The target is vitelline membrane outer layer protein 1 homolog, from Neobatrachia.

Target sequence: MLWVLIGSTLLLQATLGSSRTISVSNGGPWGDWGRTEYCPFGTKAKGFNLLVERPQGDGDDTALNGIELYCSYPTKSVKSAAISSSKGSWGDWTGEHWCSEGFLISFSLRVERPIGDGDDTAANNIEFQCSDYKILRGNGGEWGDWGAFSSFCRDGICGITTRVEKPQGRGDDTALNDVKFECC

Starting minibinder: QELEELLAMMSPKQRAAFEAYLESRKNPNAKNGVVTFDPKEVAEESGSKEIEEAFLRLFPAFMQQQ

A model of the two together, with the target as the first chain:
């Protein structure tokens, strides 16, 4: 009885100690980090969708408001769950993207940096690499610069945390400024 | 350099697709198209296991520098 408890404790500790976070250097510093959301056990992110606010005129106000990951088992592109962390309140979902093989393992952000003010930085688009290195570009904004790809979650992405400025009487100023992912 | 090595493994059509993808990342005001690139198609069309292994090692390393 005592040795069974020790064995179980050791196994749980080893399992809990294996997660890692991937990030990029060009994300914006504004807003609060949301809660990390994880794929259900046994699933990892295989697809994604973007919540994107489109401009009403000038074409330079596009803002990414959310990233939704679709958790799936290795061999099926079926939504066992959807995870997103914090999201803004505006925009439309732009369309699903799925790895044909494996899971999402790496990402890069397209970020527009305003001149002058400094608090209008926002991510406009995201790309992922799949386990087979296929590149999936989101249907996000058309402005800003792409940064370098993150390091890899070799066994797949399984969690998301977003940094979002929430609407506080400003209407459509909500923006996703940064994102990080958990490896499993 | 690594880009030249990657391009040498590609057909003319594959090179055009990859160069279009890279250009779409460099131009800060380029209109979005859905521009994707599938490196496994390059590796599989080579018909050589050695080329496949070299390409799939070099491609992700190159992309992490972009």
């Amino acid at each position: 009885m005592l040795w069974v408890l020790i064995g179980s404790t050791l196994l749980l500790q080893a399992t809990l100690g294996s997660s890692r976070t991937i990030s990029v250097s060009n994300g914006g510093p504004w807003g609060d980090w949301g809660r990390t959301e994880y794929c259900p056990f046994g699933t990892k992110a295989k697809g994604f969708n973007l919540l994107v606010e489109r401009p009403q005129g000038d074409g330079d106000d596009t803002a990414l408001n959310g990233i939704e990951l679709y958790c799936s088992y290795p061999t099926k592109s079926v939504k066992s769950a959807a995870i997103s962390s914090s999201k803004g309140s505006w925009g439309d979902w732009t369309g699903e993207h799925w790895c044909s093989e494996g899971f999402l393992i790496s990402f890069s952000l397209r970020v527009e940096r305003p001149i002058g003010d400094g608090d209008d930085t926002a991510a406009n688009n995201i790309e992922f690499q799949c386990s087979d290195y296929k590149i999936l570009r989101g249907n996000g904004g058309e402005w800003g610069d792409w940064g370098a790809f993150s390091s890899f979650c070799r066994d797949g992405i399984c969690g998301i945390t977003t940094r979002v400025e929430k609407p506080q009487g400003r209407g459509d100023d909500t923006a996703l400024n940064d994102v990080k992912f958990e490896c499993c | 350099q690594e880009l030249e090595e990657l391009l040498a493994m590609m057909s003319p059509k594959q090179r055009a697709a990859f160069e279009a993808y890279l250009e779409s990342r460099k131009n800060p005001n380029a209109k979005n198209g859905v521009v994707t690139f599938d490196p496994k198609e390059v590796a599989e069309e080579s018909g050589s296991k050695e080329i496949e292994e070299a390409f799939l090692r070099l491609f992700p390393a190159f992309m992490q520098q972009q």

All structures and binding outcomes here are predictions from a model, and none has been measured.

## Round 1: positions 21, 37, 60

The binder edits Y21→A, F37→Y and P60→A are expected to hurt badly against the baseline, the starting design. No reliable complex emerges. In the baseline, Y21 hydrogen-bonds to target E127 and lies against I135, F37 pairs backbones with I135, and P60 rests on target Y133 and F152. Alanine cannot replace tyrosine's ring or hydroxyl, a plausible cause.

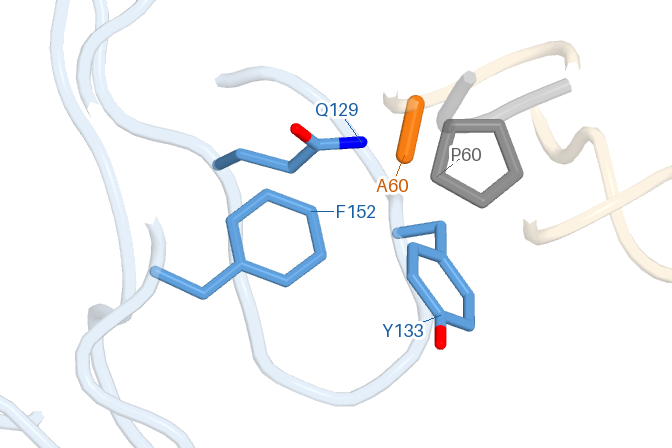
P60→A near target Q129, Y133 and F152, with the old side chain gray, the new one orange and target residues blue. In every panel, a dashed line is a polar contact in that particular model; only those that persist from model to model count as bonds in the text.

## Round 2: positions 21, 39, 60

With Y21→F, P39→D and P60→V, the design is far inferior by the score, and its placement is uncertain. F21 lacks the hydroxyl that bonds to target E127. D39 puts a charge where proline lay against target Y133 and K134. Either could matter, and the effect of V60 cannot be separated.

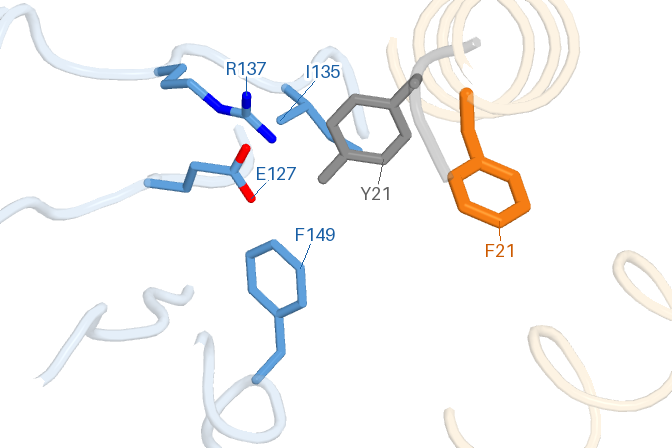
Y21→F overlaid on the baseline pose, near target E127, I135, R137 and F149.

## Round 3: positions 24, 37, 64

S24→N, F37→R and Q64→E are expected to hurt severely, leaving no dependable pose. All three alter hydrogen-bonding residues: S24 bonds to target R137, F37 to the I135 backbone, and Q64 to the S150 backbone. Glutamate cannot donate a bond as glutamine can, which may contribute.

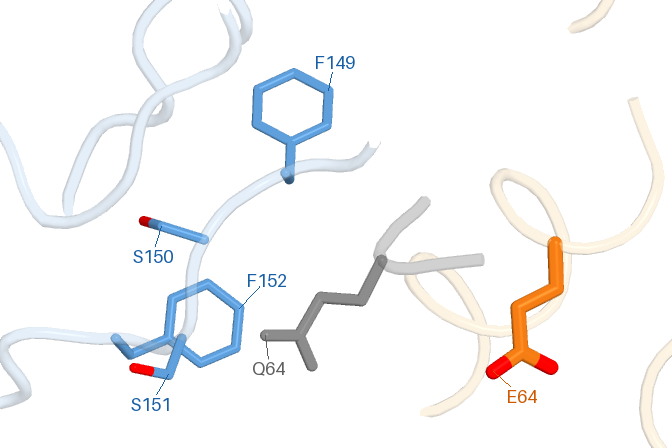
Q64→E overlaid on the baseline pose, near target F149, S150, S151 and F152.

## Round 4: positions 21, 60, 64

The combination Y21→A, P60→I and Q64→K is greatly inferior by the score. The model cannot place it with confidence. Tyrosine's bond to target E127 is again removed, while both residues resting on target F152 change shape.

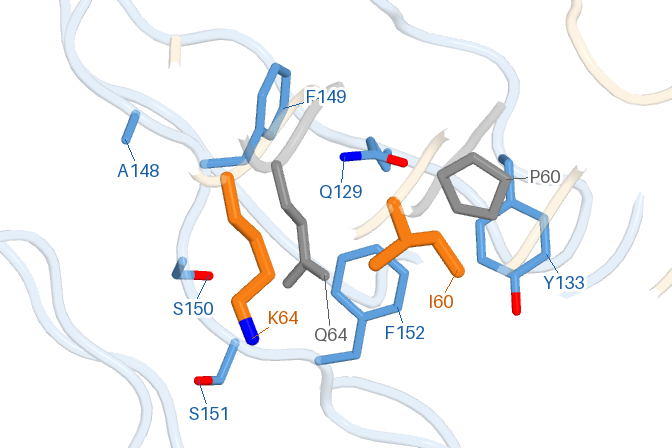
Q64→K and P60→I near target Y133, F149, S150 and F152.

## Round 5: positions 25, 63, 66

Together, R25→E, M63→L and Q66→I are expected to hurt heavily, with no trustworthy complex. R25 forms a salt bridge with target E127, lies against W146 and F149, and bonds to the G147 backbone. Reversing its charge probably creates repulsion. M63→L is a milder change at target F149, and Q66 only grazes the surface.

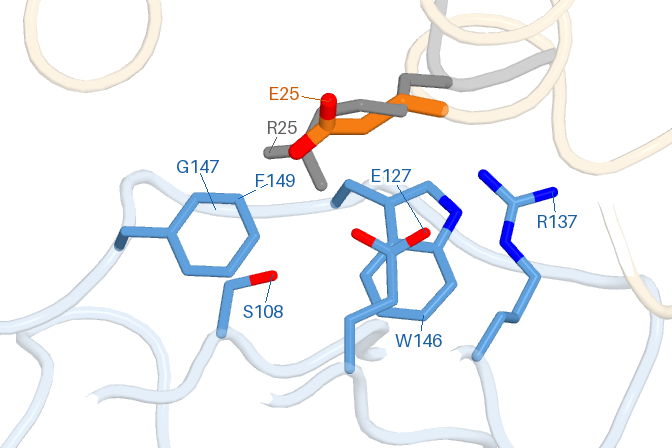
R25→E overlaid on the baseline pose, near target E127, W146, G147 and F149.

## Round 6: positions 33, 38, 60

G33→A, D38→S and P60→V are expected to help, and become the baseline. Serine makes no steady contact, but removes a negative charge beside target D132, plausibly easing repulsion. A33 still only brushes target R137. V60 keeps proline's contacts with target Y133 and F152, so valine alone is unlikely to explain round 2.

Binder M63 gains a backbone bond with target F149, and N32 settles against R137. Binder F37 loses its backbone bond, F59 leaves target Y133, and Q64 leaves F152.

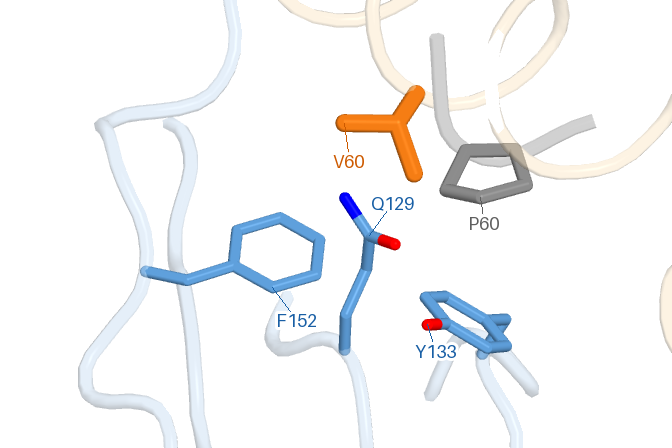
P60→V near target Q129, Y133 and F152.

## Round 7: positions 30, 35, 56

By the score, A30→L, V35→M and L56→F give an inferior design. The larger side chains add little: L30 has no steady partner, M35 only skims target I135, and F56 sits on Y133 as leucine did. Binder N27 and N29 lose contact with target R110 and W143, though F59 regains Y133.

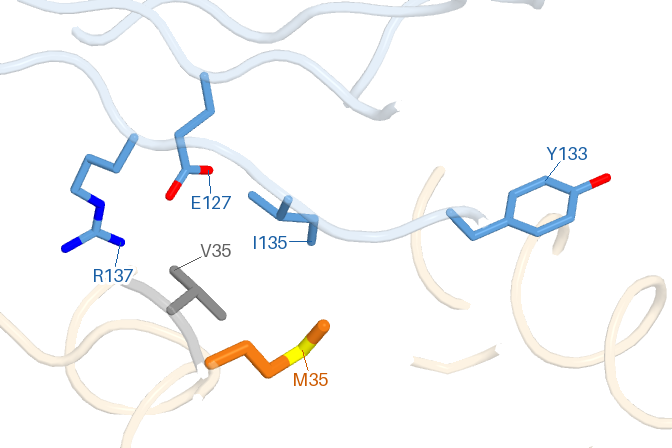
V35→M near target E127, Y133, I135 and R137.

## Round 8: positions 2, 32, 35

The variant with E2→T, N32→D and V35→I is superior by the score and is carried forward. Isoleucine's extra carbon turns a glancing touch on target I135 into hydrophobic packing, a possible source of the gain. Position 2 stays off the interface, and D32 gives up asparagine's contacts with target N125, R137 and G140. The N27 and N29 contacts disappear here too, so their loss is a weak explanation for round 7.

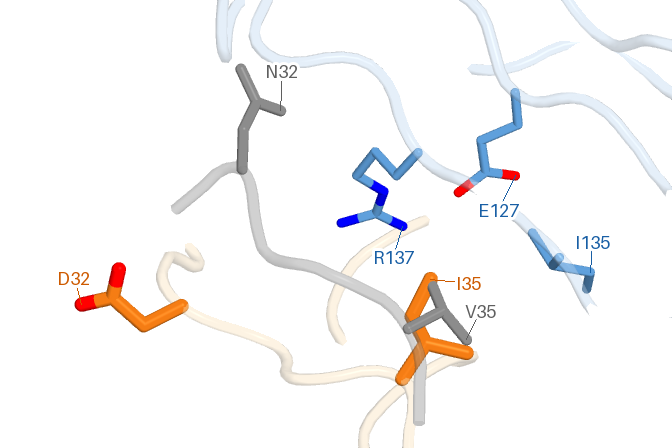
N32→D and V35→I near target E127, I135 and R137, with the old binder overlaid on the new pose.

## Round 9: positions 24, 38, 56

S24→G, S38→T and L56→Q are expected to hurt. Glycine drops the hydrogen bond to target R137, and binder K40 loses its salt bridge with target E101. Yet T38 gains packing on target D132 and K134, Q56 bonds to Y133, and binder D32 pairs with R137. The contacts do not clearly explain the decline.

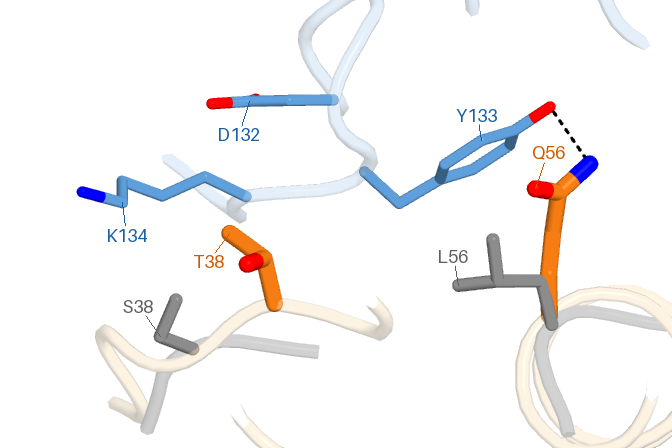
S38→T and L56→Q near target D132, Y133 and K134.

## Round 10: positions 27, 35, 63

N27→G, I35→V and M63→K leave the design far inferior by the score, without a credible pose. N27 only brushes target R110, and valine at 35 was tolerated earlier. Suspicion therefore falls on lysine, which brings a charge to where methionine covered target F149.

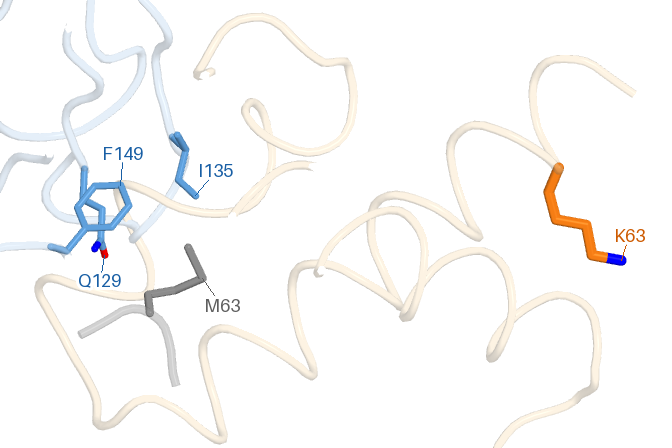
M63→K overlaid on the baseline pose, near target Q129, I135 and F149.

## Round 11: positions 25, 28, 31

The edits R25→H, P28→Y and K31→H are expected to hurt greatly. Placement becomes unreliable. Histidine is shorter than arginine and mostly neutral, so it probably cannot sustain the links to target E127 and G147. P28 and K31 make little or no contact, although replacing proline could reshape the loop.

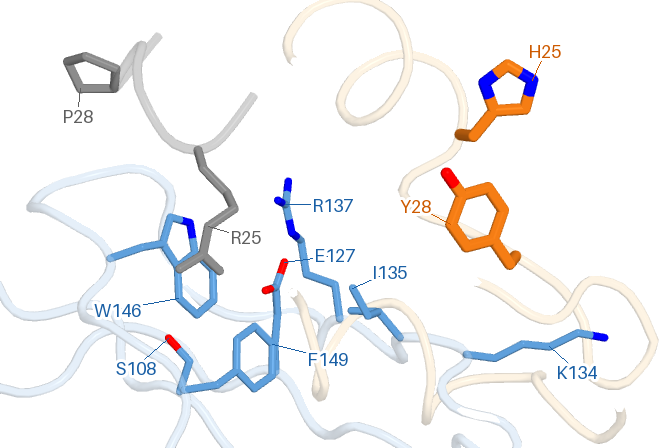
R25→H and P28→Y overlaid on the baseline pose, near target E127, R137, W146 and F149.

## Round 12: positions 21, 24, 56

With Y21→V, S24→M and L56→E, the result is much inferior by the score, and no pose is convincing. Two nonpolar side chains replace the hydroxyls that bond to target E127 and R137, while an acid replaces the leucine on Y133. Each is a plausible mismatch.

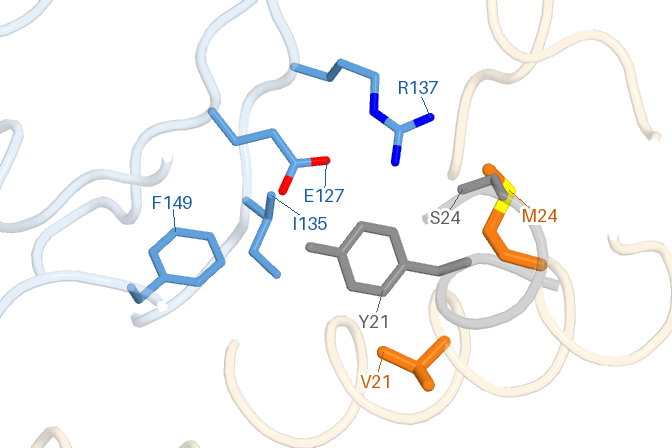
Y21→V and S24→M overlaid on the baseline pose, near target E127, I135, R137 and F149.

## Round 13: positions 35, 56, 66

I35→L, L56→M and Q66→K are expected to make little difference, and the baseline stays. L35 keeps the packing on target I135 and adds a backbone bond, M56 still covers Y133, and K66 remains peripheral. Binder D32 and E41 gain salt bridges to target R137 and K134 as K40 loses its own. Similar hydrophobic side chains appear acceptable at 35 and 56.

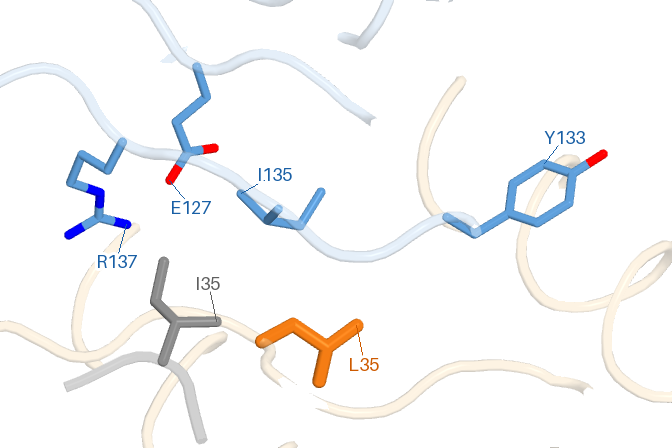
I35→L near target E127, Y133, I135 and R137.

## Round 14: positions 25, 63, 64

R25→A, M63→V and Q64→M are expected to hurt sharply, yielding no reliable complex. Alanine removes the salt bridge to target E127, valine has less reach toward F149, and methionine cannot reproduce glutamine's bond to the S150 backbone.

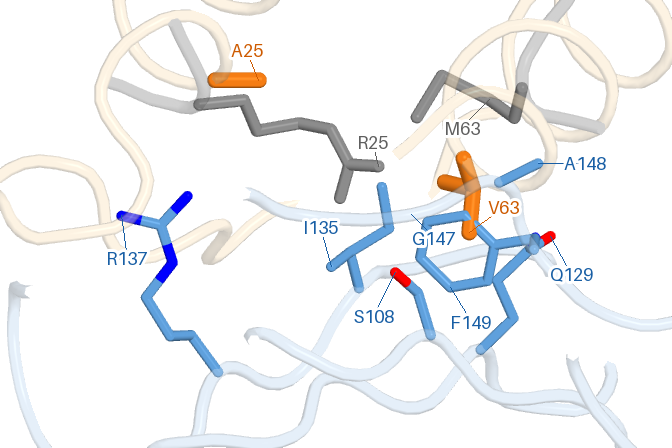
R25→A and M63→V overlaid on the baseline pose, near target R137, G147, A148 and F149.

## Round 15: positions 21, 59, 63

Y21→W, F59→L and M63→L prove superior by the score and form the new baseline. Tryptophan keeps a hydrogen bond to target E127, and its broader ring spans I135 and F149. L63 preserves both packing and backbone bonding at F149, which points further toward R25→E as the problem in round 5. L59 has only slight contact with target Y133, where phenylalanine packed.

Binder I35 gains a backbone bond to target I135 and D32 a salt bridge to R137, while K40 loses E101 and V60 leaves Y133. W21 is a plausible contributor, but is not tested alone.

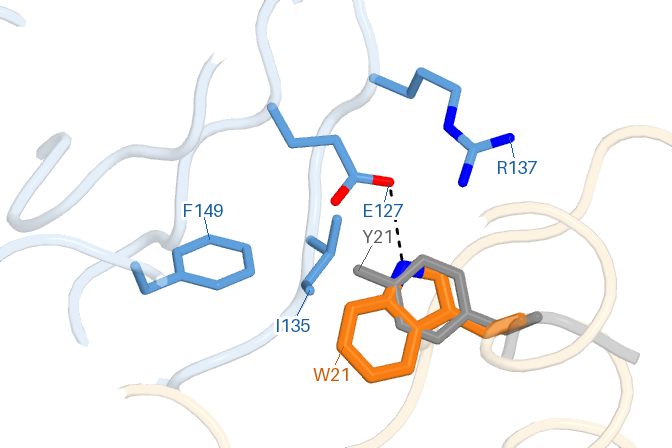
Y21→W near target E127, I135, R137 and F149.

## Round 16: positions 59, 63, 66

L59→R, L63→S and Q66→E are expected to hurt substantially, and the pose becomes doubtful. Serine offers little surface to target F149, while charges arrive beside target Y133 and A148. Lost hydrophobic cover is a reasonable explanation.

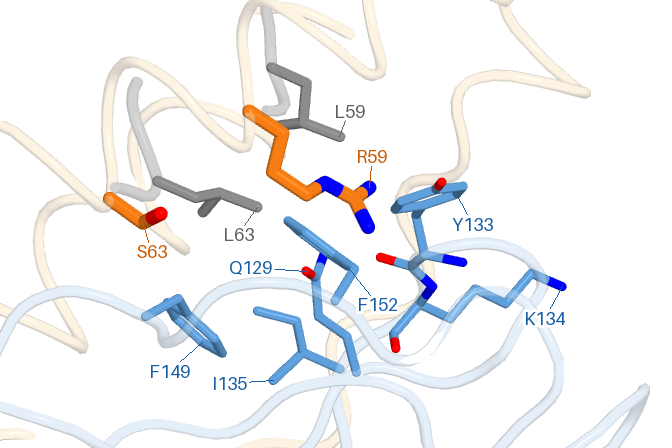
L63→S and L59→R overlaid on the baseline pose, near target Q129, Y133, F149 and F152.

## Round 17: positions 21, 34, 59

The design carrying W21→F, V34→P and L59→D is far inferior by the score, with no settled pose. Phenylalanine cannot donate a bond to target E127. Proline replaces a valine lying on target I135 and R137, and may distort the neighboring backbone pairing. D59 adds a charge near target Y133.

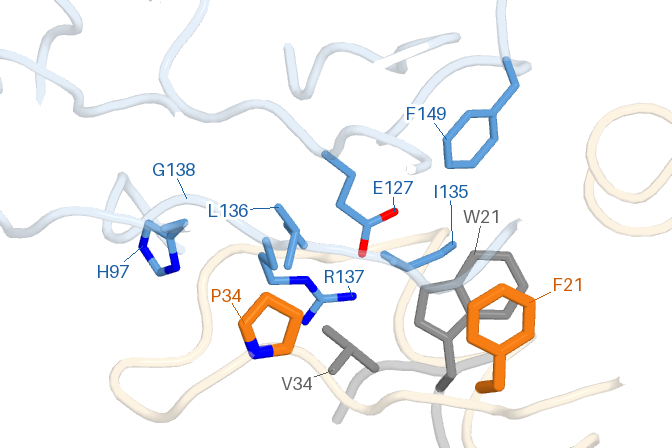
W21→F and V34→P overlaid on the baseline pose, near target E127, I135, R137 and F149.

## What the predictions favor

The best design comes from round 15. It has a confident predicted interface and is far superior to the start by the score.

Final sequence: QTLEELLAMMSPKQRAAFEAWLESRKNPNAKDAVITFSPKEVAEESGSKEIEEAFLRLLVAFLQQQ

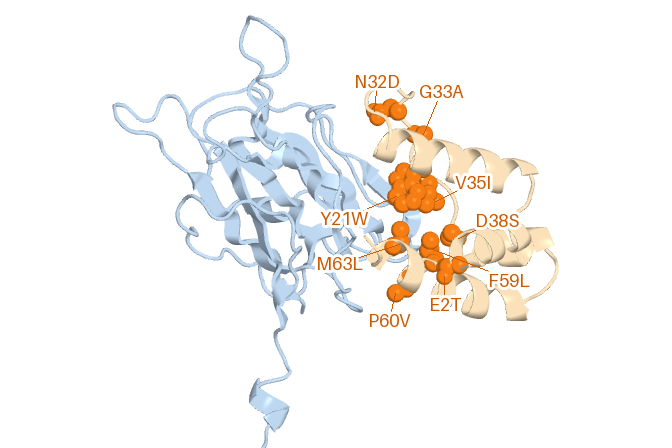
The final complex, with the target pale blue, the binder pale orange and side chains that differ from the start as orange spheres.

Since edits always come in threes, preferences at single positions are inferences. At target E127, the predictions favor an aromatic hydrogen-bond donor at binder position 21, tryptophan or tyrosine, together with arginine at 25. Every variant lacking either fares far worse. Target R137 is met by binder S24 and D32, and target K134 by E41.

The hydrophobic contacts favor valine at 34 and isoleucine or leucine at 35 against target I135, leucine or methionine at 56 against Y133 and at 63 against F149, and valine or proline at 60 against F152. Binder P39 also covers Y133, and Q64 bonds to the target S150 backbone. Positions 35 and 63 add backbone pairing with I135 and F149.

The predictions argue against charges at 56, 59 or 63, short side chains at 63, replacing S24 or Q64, and an acid at 38 beside target D132.